# Shaping a nanobody against N(4)-acetylcytidine amidohydrolase

A loop phenylalanine is the landmark of this site on N(4)-acetylcytidine amidohydrolase: side chains from both CDR1 and CDR3 of the starting nanobody gather around it. Nearby lie charged residues and a largely hydrophobic patch formed by strand and helix. Every structure and binding effect here comes from computation rather than measurement.

Target sequence: MQPNDITFFQRFQDDILAGRKTITIRDESESHFKTGDVLRVGRFEDDGYFCTIEVTATSTVTLDTLTEKHAEQENMTLTELKKVIADIYPGQTQFYVIEFKCL

Starting nanobody: EVQLVESGGGVVQPGGSLRLSCAASGFSISTYYMYWYRQAAGIERELIASIDTDGITSYVDSVKGRFTISRDNSENTMYLQMNSLRAEDTGLYYCTAVDDLRAALTPSPGYMYWGQGTLVTVSS

Predicted complex (target, then binder):
């Protein structure tokens, strides 16, 4: 039995499986993933495995360097994305973008 | 301002039942993902139940079949029905909420909205 490498809220399971969600933005505690990593993905709610993803790119951003593409990948507007990031990561200036595809 | 207020905790004998309420203000619970956590003395908070915006529920094994999470969007209130209570269910029970946008970025308890907690004591 292998542990999951990363979790998402269950709400996003279908989006990830369908390829509608291909990005997540995390803080420094999840800054260690690298392009080419193959990750087991679980639901936050029950840690149940639901897919395997391949990291296709990693990058770092600030609120000023977020783009419309990041917002599209997160399925929200750029204005919404900047506000949510500022709300959930108060006082942080650097964020870690993990792009991925479902295998 | 988002606010969550739990109520309904108390002292109950083993095998008894309690119903907890989580009254929300500052947002509509219909658009939020909501959870119950519990914390026994000396132990980290434990996620025990969830309900999504479509009403889909999830439970940890230790409460499955005994606890039922539900919500009433017209009252803007979430509930936890706890049946067949056991001594190990004793603890402080918190409701939490996260909106769709926050949930998209990271699943972290530190970025959820939290209530103050309501105490449940199961003792003979």
């Amino acid at each position: 039995m292998q542990p999951n490498d990363i979790t998402f809220f269950q709400r996003f399971q279908d989006d990830i499986l369908a390829g509608r969600k291909t990005i997540t933005i995390r803080d420094e505690s999840e800054s260690h993933f690298k392009t080419g990593d193959v990750l087991r993905v679980g639901r936050f709610e029950d840690d149940g495995y639901f897919c395997t993803i391949e990291v296709t790119a990693t990058s770092t951003v600030t609120l000023d360097t977020l783009t419309e593409k990041h917002a599209e990948q997160e399925n929200m507007t750029l204005t919404e994305l900047k506000k949510v990031i500022a709300d959930i990561y108060p006082g942080q200036t650097q964020f870690y973008v993990i792009e991925f595809k479902c295998l | 301002e988002v606010q969550l207020v739990e109520s309904g905790g108390g002292v109950v004998q083993p095998g008894g039942s309690l119903r907890l309420s989580c009254a929300a203000s500052g947002f509509s619970i219909s658009t939020y993902y909501m959870y119950w956590y519990r914390q026994a003395a000396g132990i980290e908070r434990e996620l025990i139940a969830s309900i999504d915006t479509d009403g889909i529920t999830s439970y940890v094994d230790s409460v499955k079949g005994r606890f039922t999470i539900s919500r009433d969007n017209s009252e803007n209130t979430m509930y936890l029905q706890m049946n067949s209570l056991r001594a190990e269910d004793t603890g402080l029970y918190y409701c939490t909420a996260v909106d769709d946008l926050r949930a998209a970025l990271t699943p972290s308890p530190g970025y959820m909205y939290w209530g103050q907690g309501t105490l449940v004591t199961v003792s003979s």

The landmark is target Phe9. Numbering runs sequentially along each chain, without an antibody scheme, and residues not marked as the target's belong to the nanobody. Each trial modifies the best design so far and is compared with it.

## Trial 1: p.Leu105Ile

With p.Leu105Ile in CDR3, predicted affinity rises sharply. Isoleucine keeps the backbone hydrogen bond to target Thr24 and still nestles against target Ile25, Glu74, Ile85 and Ile88. It gives up target Leu81 and Val84 and a backbone bond to target Arg26, which Thr106 now hydrogen-bonds instead. The β-branched shape may seat the loop better. Ile105 carries forward.

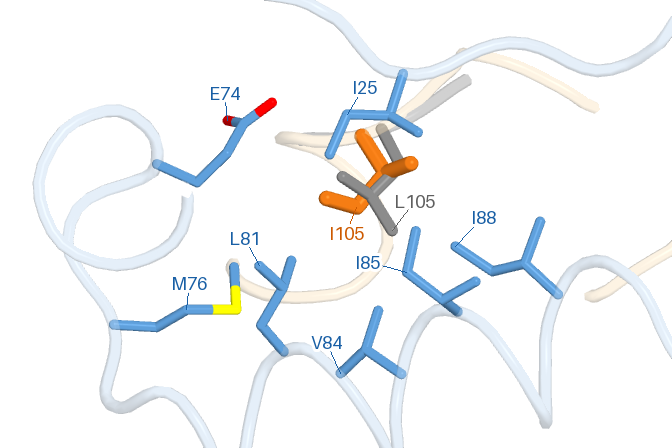
The p.Leu105Ile site, old side chain gray and new orange, with target residues including Ile25, Glu74 and Ile88 in blue. In every panel, a dashed line is a polar contact in that particular model; some don't hold up in repeat predictions, and the text doesn't count them.

## Trial 2: p.Leu101Tyr/p.Thr106Val

The CDR3 pair p.Leu101Tyr/p.Thr106Val makes the modelled interaction much weaker. Tyr101 retains target Met76 but loses target Glu80 and Val84, while Val106 lacks the hydroxyl for bonding to target Arg26. Either loss could matter, and neither replacement is kept.

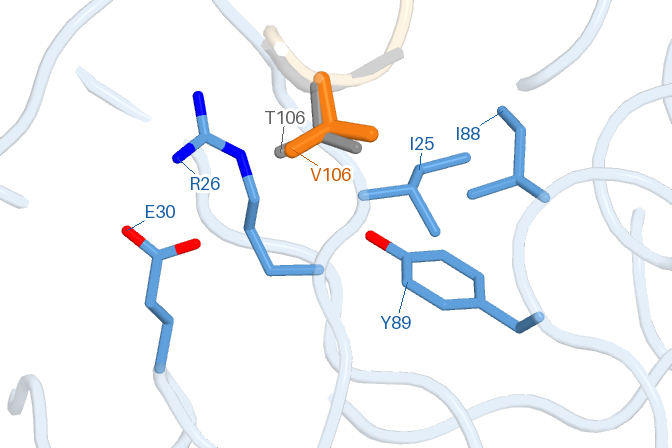
The p.Thr106Val site with target Arg26, Ile88 and Tyr89.

## Trial 3: p.Tyr33His/p.Ala104Val

Predicted affinity falls steeply with p.Tyr33His/p.Ala104Val, and no reliable pose emerges. Beforehand, CDR1's Tyr33 hydrogen-bonds to target Arg11, and CDR3's Ala104 rests on target Phe12 with its backbone bonded to target Lys21. Valine might crowd that spot, but this is conjecture. Both are dropped.

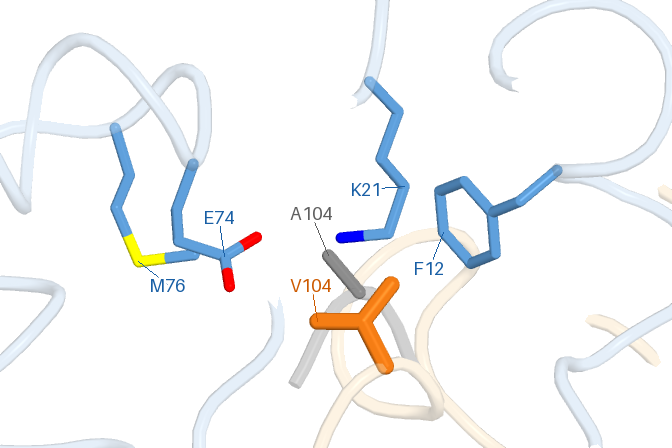
The p.Ala104Val replacement overlaid on the earlier pose, near target Phe12 and Lys21.

## Trial 4: p.Tyr33Arg/p.Arg102Tyr/p.Thr106Ala

Combining p.Tyr33Arg/p.Arg102Tyr/p.Thr106Ala greatly weakens the modelled interaction and leaves the binding geometry uncertain. The set removes the groups that form a salt bridge with target Asp87 and a hydrogen bond with target Arg26, and may put positive charge beside target Arg11. It is discarded.

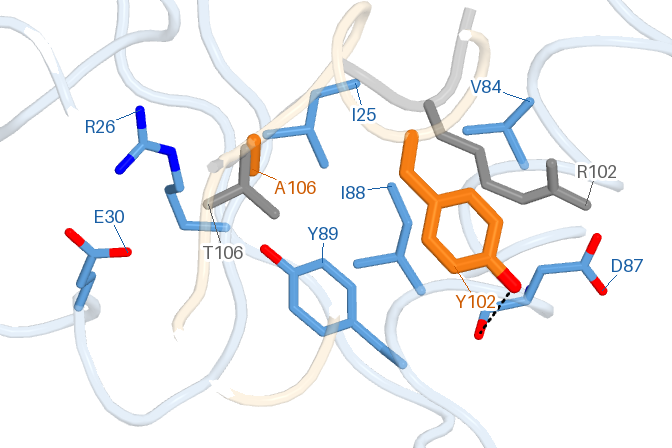
The p.Thr106Ala and p.Arg102Tyr sites with target Arg26, Asp87 and Ile88.

## Trial 5: p.Tyr35Arg

On its own, p.Tyr35Arg in CDR1 sends predicted affinity far down, with no dependable pose. Tyr35 lies against target Phe9 and hydrogen-bonds to target Glu45. Arginine looks like a natural partner for glutamate, but a flexible, charged chain probably suits this partly aromatic surface poorly. Tyrosine stays.

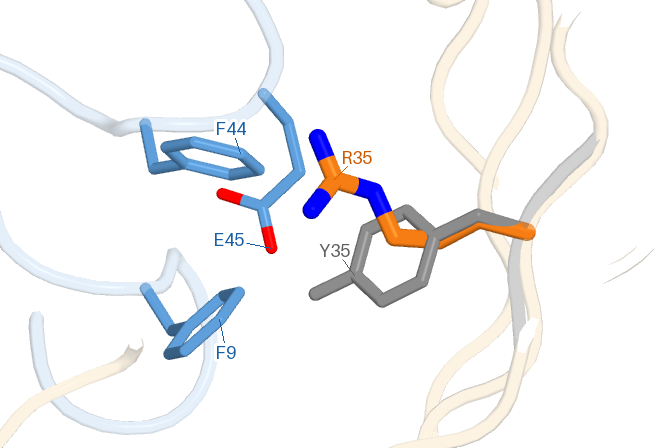
The p.Tyr35Arg replacement overlaid on the earlier pose, near target Phe9, Phe44 and Glu45.

## Trial 6: p.Tyr33Glu/p.Pro109Ile

The modelled interaction gets much weaker with p.Tyr33Glu/p.Pro109Ile. Glu33 exchanges a hydrogen bond to target Arg11 for a salt bridge, and CDR3's Ile109 touches target Phe44 as proline does. Arg102 loses target Val84, but these contacts hardly explain so large a fall. The pair is set aside.

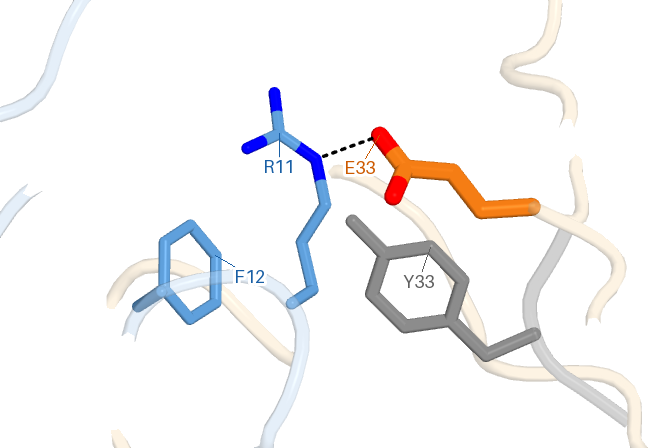
The p.Tyr33Glu site with target Arg11 and Phe12.

## Trial 7: p.Pro107Ala/p.Gly110Glu

After p.Pro107Ala/p.Gly110Glu in CDR3, predicted affinity rises. Ala107 lets go of target Thr7 but keeps target Phe8, Phe9 and Phe44. Glu110, replacing a glycine with no steady contact, brings like charge near target Asp27, yet Tyr111 gains a hydrogen bond to that aspartate. A resettled loop may outweigh the repulsion. Both replacements carry forward.

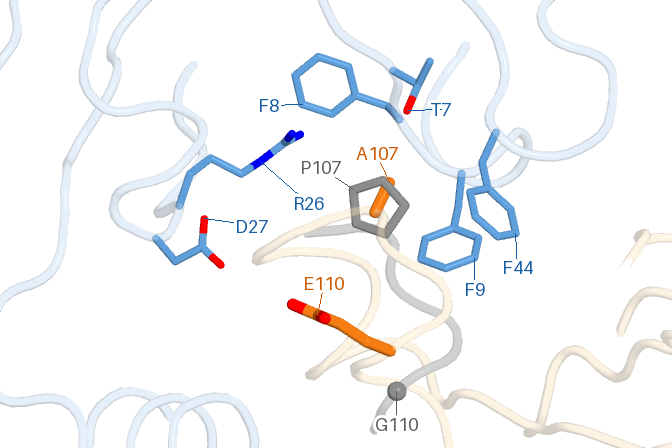
The p.Pro107Ala/p.Gly110Glu sites with target Phe8, Phe9, Asp27 and Phe44.

## Trial 8: p.Asp100Glu/p.Pro109Glu/p.Tyr111Leu

The CDR3 set p.Asp100Glu/p.Pro109Glu/p.Tyr111Leu makes the modelled interaction much stronger. Position 100 loses its salt bridge to target Arg11, and Glu109 only grazes target Phe44. Leu111 gives up tyrosine's hydrogen bonds and sits against target Phe9 and Ile88, while framework Tyr37 gains a bond to the backbone of target Glu45. With so many losses, the contacts explain the gain only partly. All three are kept.

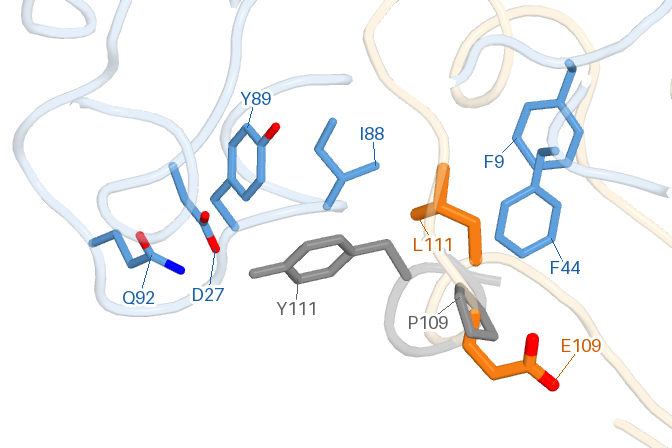
The p.Tyr111Leu and p.Pro109Glu sites with target Phe9, Phe44 and Ile88.

## Trial 9: p.Tyr35Phe/p.Ala107Val/p.Leu111Phe

A large fall in predicted affinity follows p.Tyr35Phe/p.Ala107Val/p.Leu111Phe. Phe35 and Val107 add packing, although Phe111 loses target Phe9. Hydrogen bonds from positions 35 and 37 to target Glu45 disappear, as does the one from Ser50 to target Gln10. The extra nonpolar contact apparently cannot compensate, and the set is dropped.

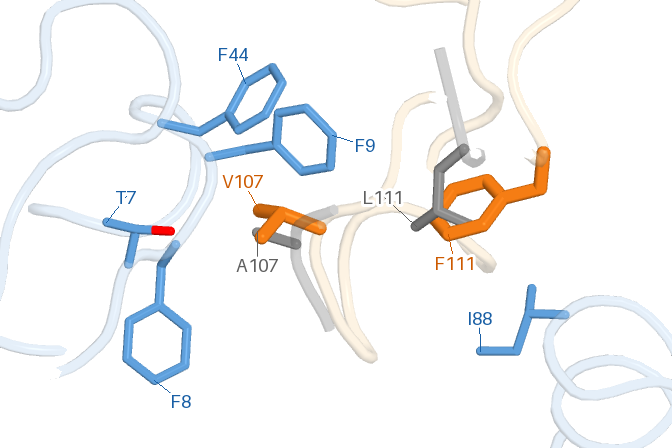
The p.Ala107Val and p.Leu111Phe sites with target Phe9, Phe44 and Ile88.

## Trial 10: p.Tyr35Arg/p.Ala103Leu

With p.Tyr35Arg/p.Ala103Leu, the modelled interaction is far weaker and the nanobody cannot be placed reliably. CDR3's Ala103 lies against target Phe9, where leucine may not fit. However, Arg35 is already damaging alone, so this says little about leucine. Neither is retained.

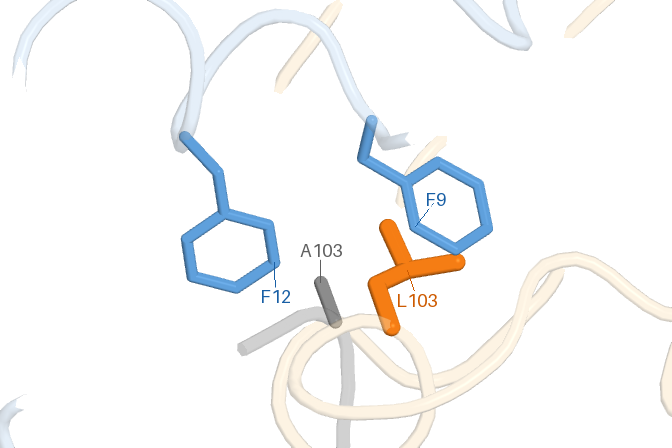
The p.Ala103Leu site with target Phe9 and Phe12.

## Trial 11: p.Ala104Lys/p.Ser108Trp

Introducing p.Ala104Lys/p.Ser108Trp lowers predicted affinity drastically and yields no trustworthy pose. Ala104 sits against target Phe12, while Ser108 only brushes target Phe9 and Phe44. Both replacements add considerable bulk to CDR3, so crowding is plausible. The small residues stay.

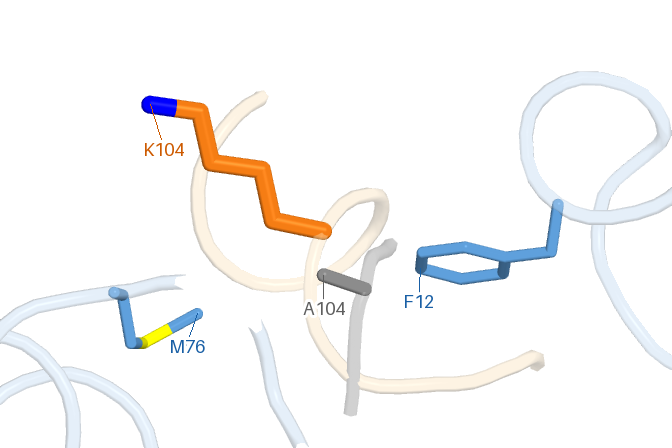
The p.Ala104Lys site with target Phe12 and Met76.

## Trial 12: p.Ser50Thr

Predicted affinity is essentially unchanged by p.Ser50Thr in CDR2. Both side chains offer a hydroxyl and hydrogen-bond to target Gln10, and the extra methyl seems to add nothing. The best design so far keeps serine.

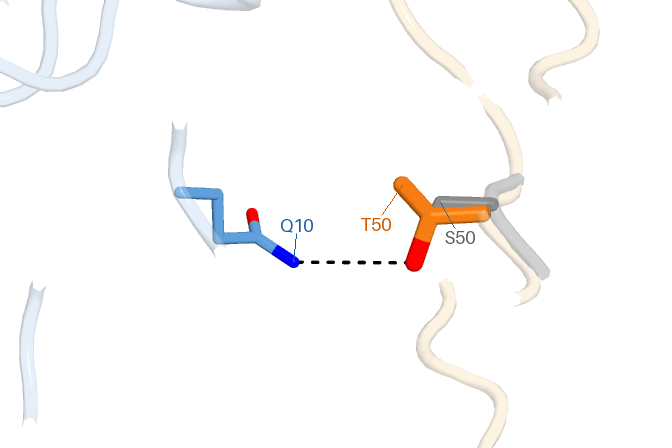
The p.Ser50Thr site with target Gln10.

## Trial 13: p.Ala103Trp/p.Ser108Lys/p.Glu109Ile

The trio p.Ala103Trp/p.Ser108Lys/p.Glu109Ile weakens the modelled interaction severely, leaving the pose unresolved. Ser108 and Glu109 make only glancing contact, so suspicion falls on tryptophan replacing a methyl group beside target Phe9, though its effect is not isolated. None carries forward.

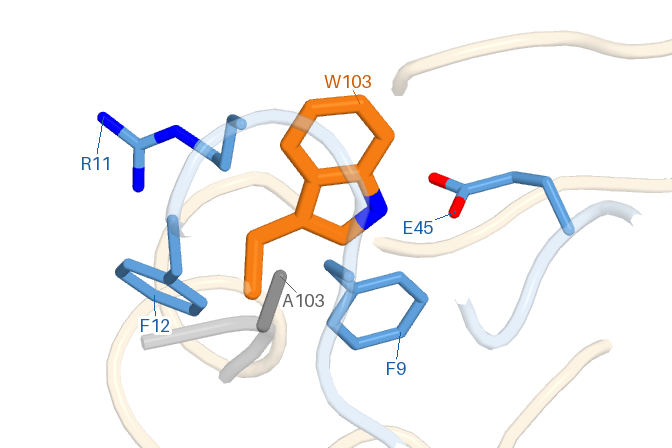
The p.Ala103Trp site with target Phe9, Arg11 and Phe12.

## Trial 14: p.Glu109Asp

With p.Glu109Asp, the modelled interaction holds about level. Either acid just skims target Phe44, which probably explains why shortening the side chain matters little. Glu109 remains.

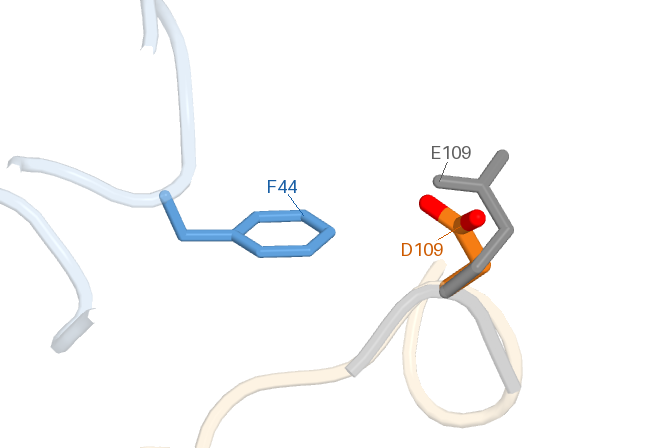
The p.Glu109Asp site with target Phe44.

## Trial 15: p.Tyr33Leu/p.Leu101Val

Predicted affinity rises with p.Tyr33Leu/p.Leu101Val. Leu33 keeps target Arg11 but leaves target Phe12, and Val101 keeps target Val84 but leaves target Met76. Meanwhile, Glu100 gains a salt bridge to target Arg11, Ala103 reaches target Phe12, and Thr106 meets target Ile88. Smaller side chains may let their neighbours settle closer. Both are adopted.

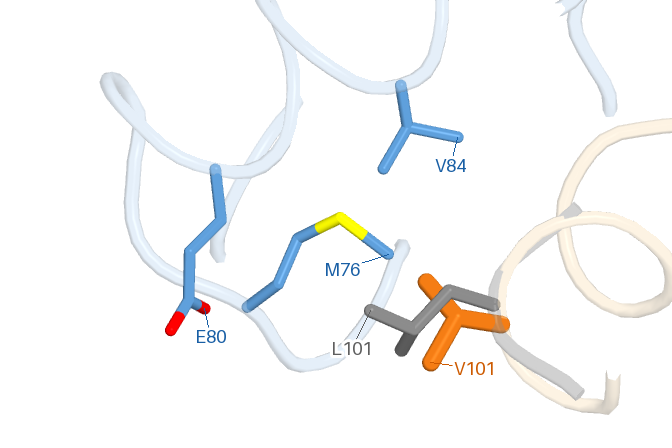
The p.Leu101Val site with target Met76, Glu80 and Val84.

## Trial 16: p.Tyr35His/p.Ile105His

The modelled interaction gets far weaker under p.Tyr35His/p.Ile105His. His35 loses the hydrogen bond to target Glu45. His105 gains one to target Glu74 but forfeits both packing and a backbone bond with target Ile25. A polar ring may be ill suited to this mostly aliphatic patch. The pair is rejected.

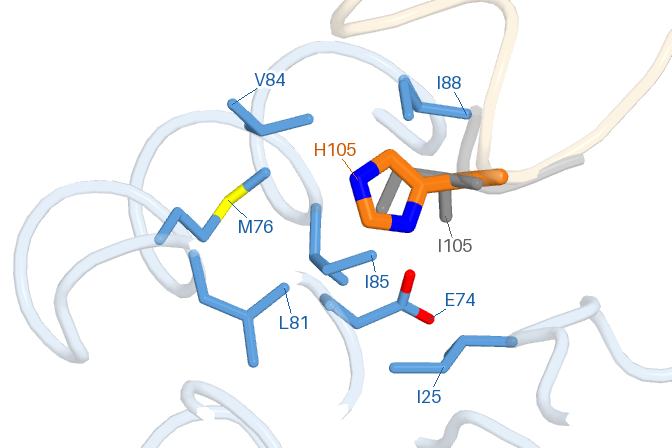
The p.Ile105His site with target Ile25, Glu74 and Ile88.

## Trial 17: p.Tyr35Trp/p.Thr106Gln

With p.Tyr35Trp/p.Thr106Gln, predicted affinity falls. Trp35 still bonds to target Glu45 and adds contact with target Phe9. Gln106 touches target Arg26 and Tyr89 without threonine's hydrogen bonds to them, and Ser50 loses its bond to target Gln10. Those polar losses are a plausible cause. Neither replacement stays.

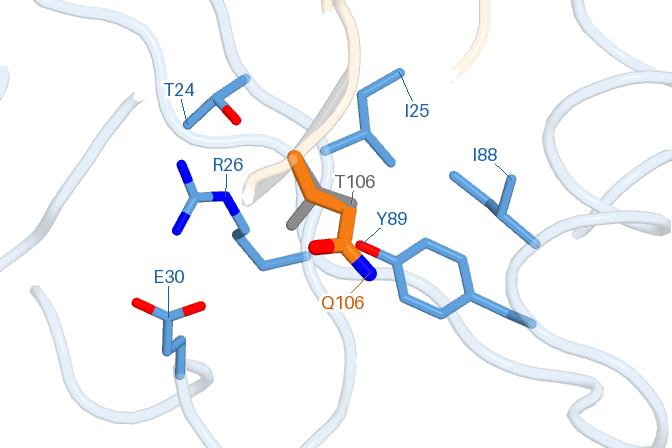
The p.Thr106Gln site with target Arg26, Ile88 and Tyr89.

## Trial 18: p.Tyr35Asn/p.Ser58Leu/p.Met112Phe

The combination p.Tyr35Asn/p.Ser58Leu/p.Met112Phe leaves predicted affinity about where it is. Asn35 scarcely reaches target Glu45, while CDR2's Leu58 trades a hydrogen bond to target Gln10 for packing against target Gln10, Arg43 and Glu45. Phe112, like methionine, covers target Phe9 and Phe44. Gains and losses may cancel, and the set is not adopted.

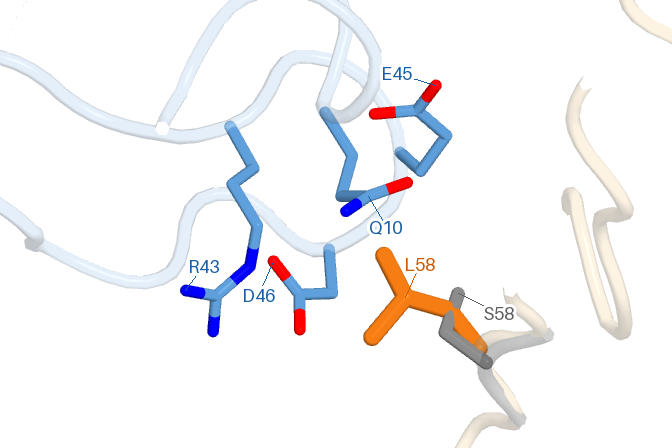
The p.Ser58Leu site, old binder overlaid on the new pose, with target Gln10, Arg43 and Glu45.

## Trial 19: p.Glu100Asp/p.Arg102Ile/p.Ala107Pro

A much weaker modelled interaction results from p.Glu100Asp/p.Arg102Ile/p.Ala107Pro. Asp100 preserves the bridge to target Arg11 and Pro107 regains target Thr7, but Ile102 cannot pair with target Asp87. Hydrogen bonds from Ile105 to target Ile25 and from Thr106 to target Tyr89 also vanish. The lost charge pair and a shifted loop could both contribute. The set is dropped.

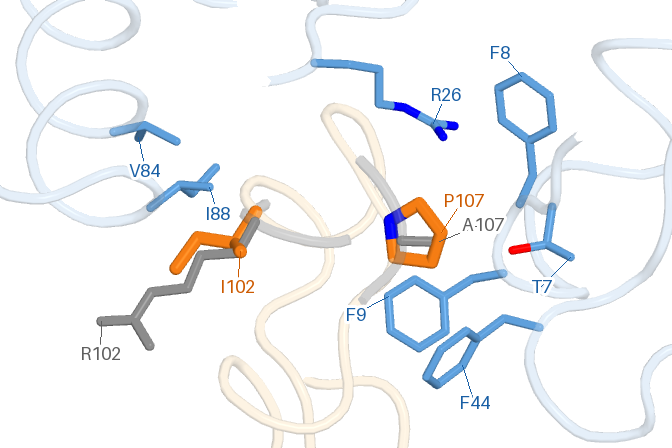
The p.Ala107Pro and p.Arg102Ile sites with target Phe9, Phe44 and Ile88.

## What this target wants

The best design overall comes from trial 15 and includes the replacements from trials 1, 7 and 8. Its predicted affinity is far above that of the starting nanobody, and its interface is modelled with confidence.

Final nanobody: EVQLVESGGGVVQPGGSLRLSCAASGFSISTYLMYWYRQAAGIERELIASIDTDGITSYVDSVKGRFTISRDNSENTMYLQMNSLRAEDTGLYYCTAVDEVRAAITASEELMYWGQGTLVTVSS

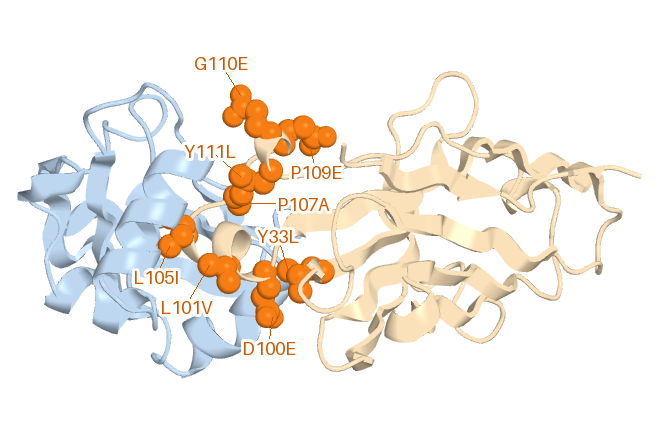
The final complex, target pale blue and nanobody pale orange, with side chains that differ from the start as orange spheres.

The predictions favor an interface carried mainly by CDR3. Isoleucine at 105, against target Ile25 and Ile88, is the only gain traced to a single replacement. Evidence from combinations supports Thr106 for hydrogen bonds to target Arg26 and Tyr89, Arg102 opposite target Asp87, and alanines at 103, 104 and 107 against the target's phenylalanines. The favored design also has modest aliphatic side chains at 33, 101 and 111, and an acid at 100 facing target Arg11.

Outside CDR3, Tyr35 and Tyr37 bond to target Glu45, and Ser50 and Ser58 to target Gln10, although one variant gives up these bonds, with added packing, at little predicted cost. Conservative swaps at 50 and 109 appear neutral.

The predictions argue against arginine at 35 and, less directly, against bulk at 103 or 104, a polar ring at 105, and removing the hydroxyl at 106 or the charge at 102.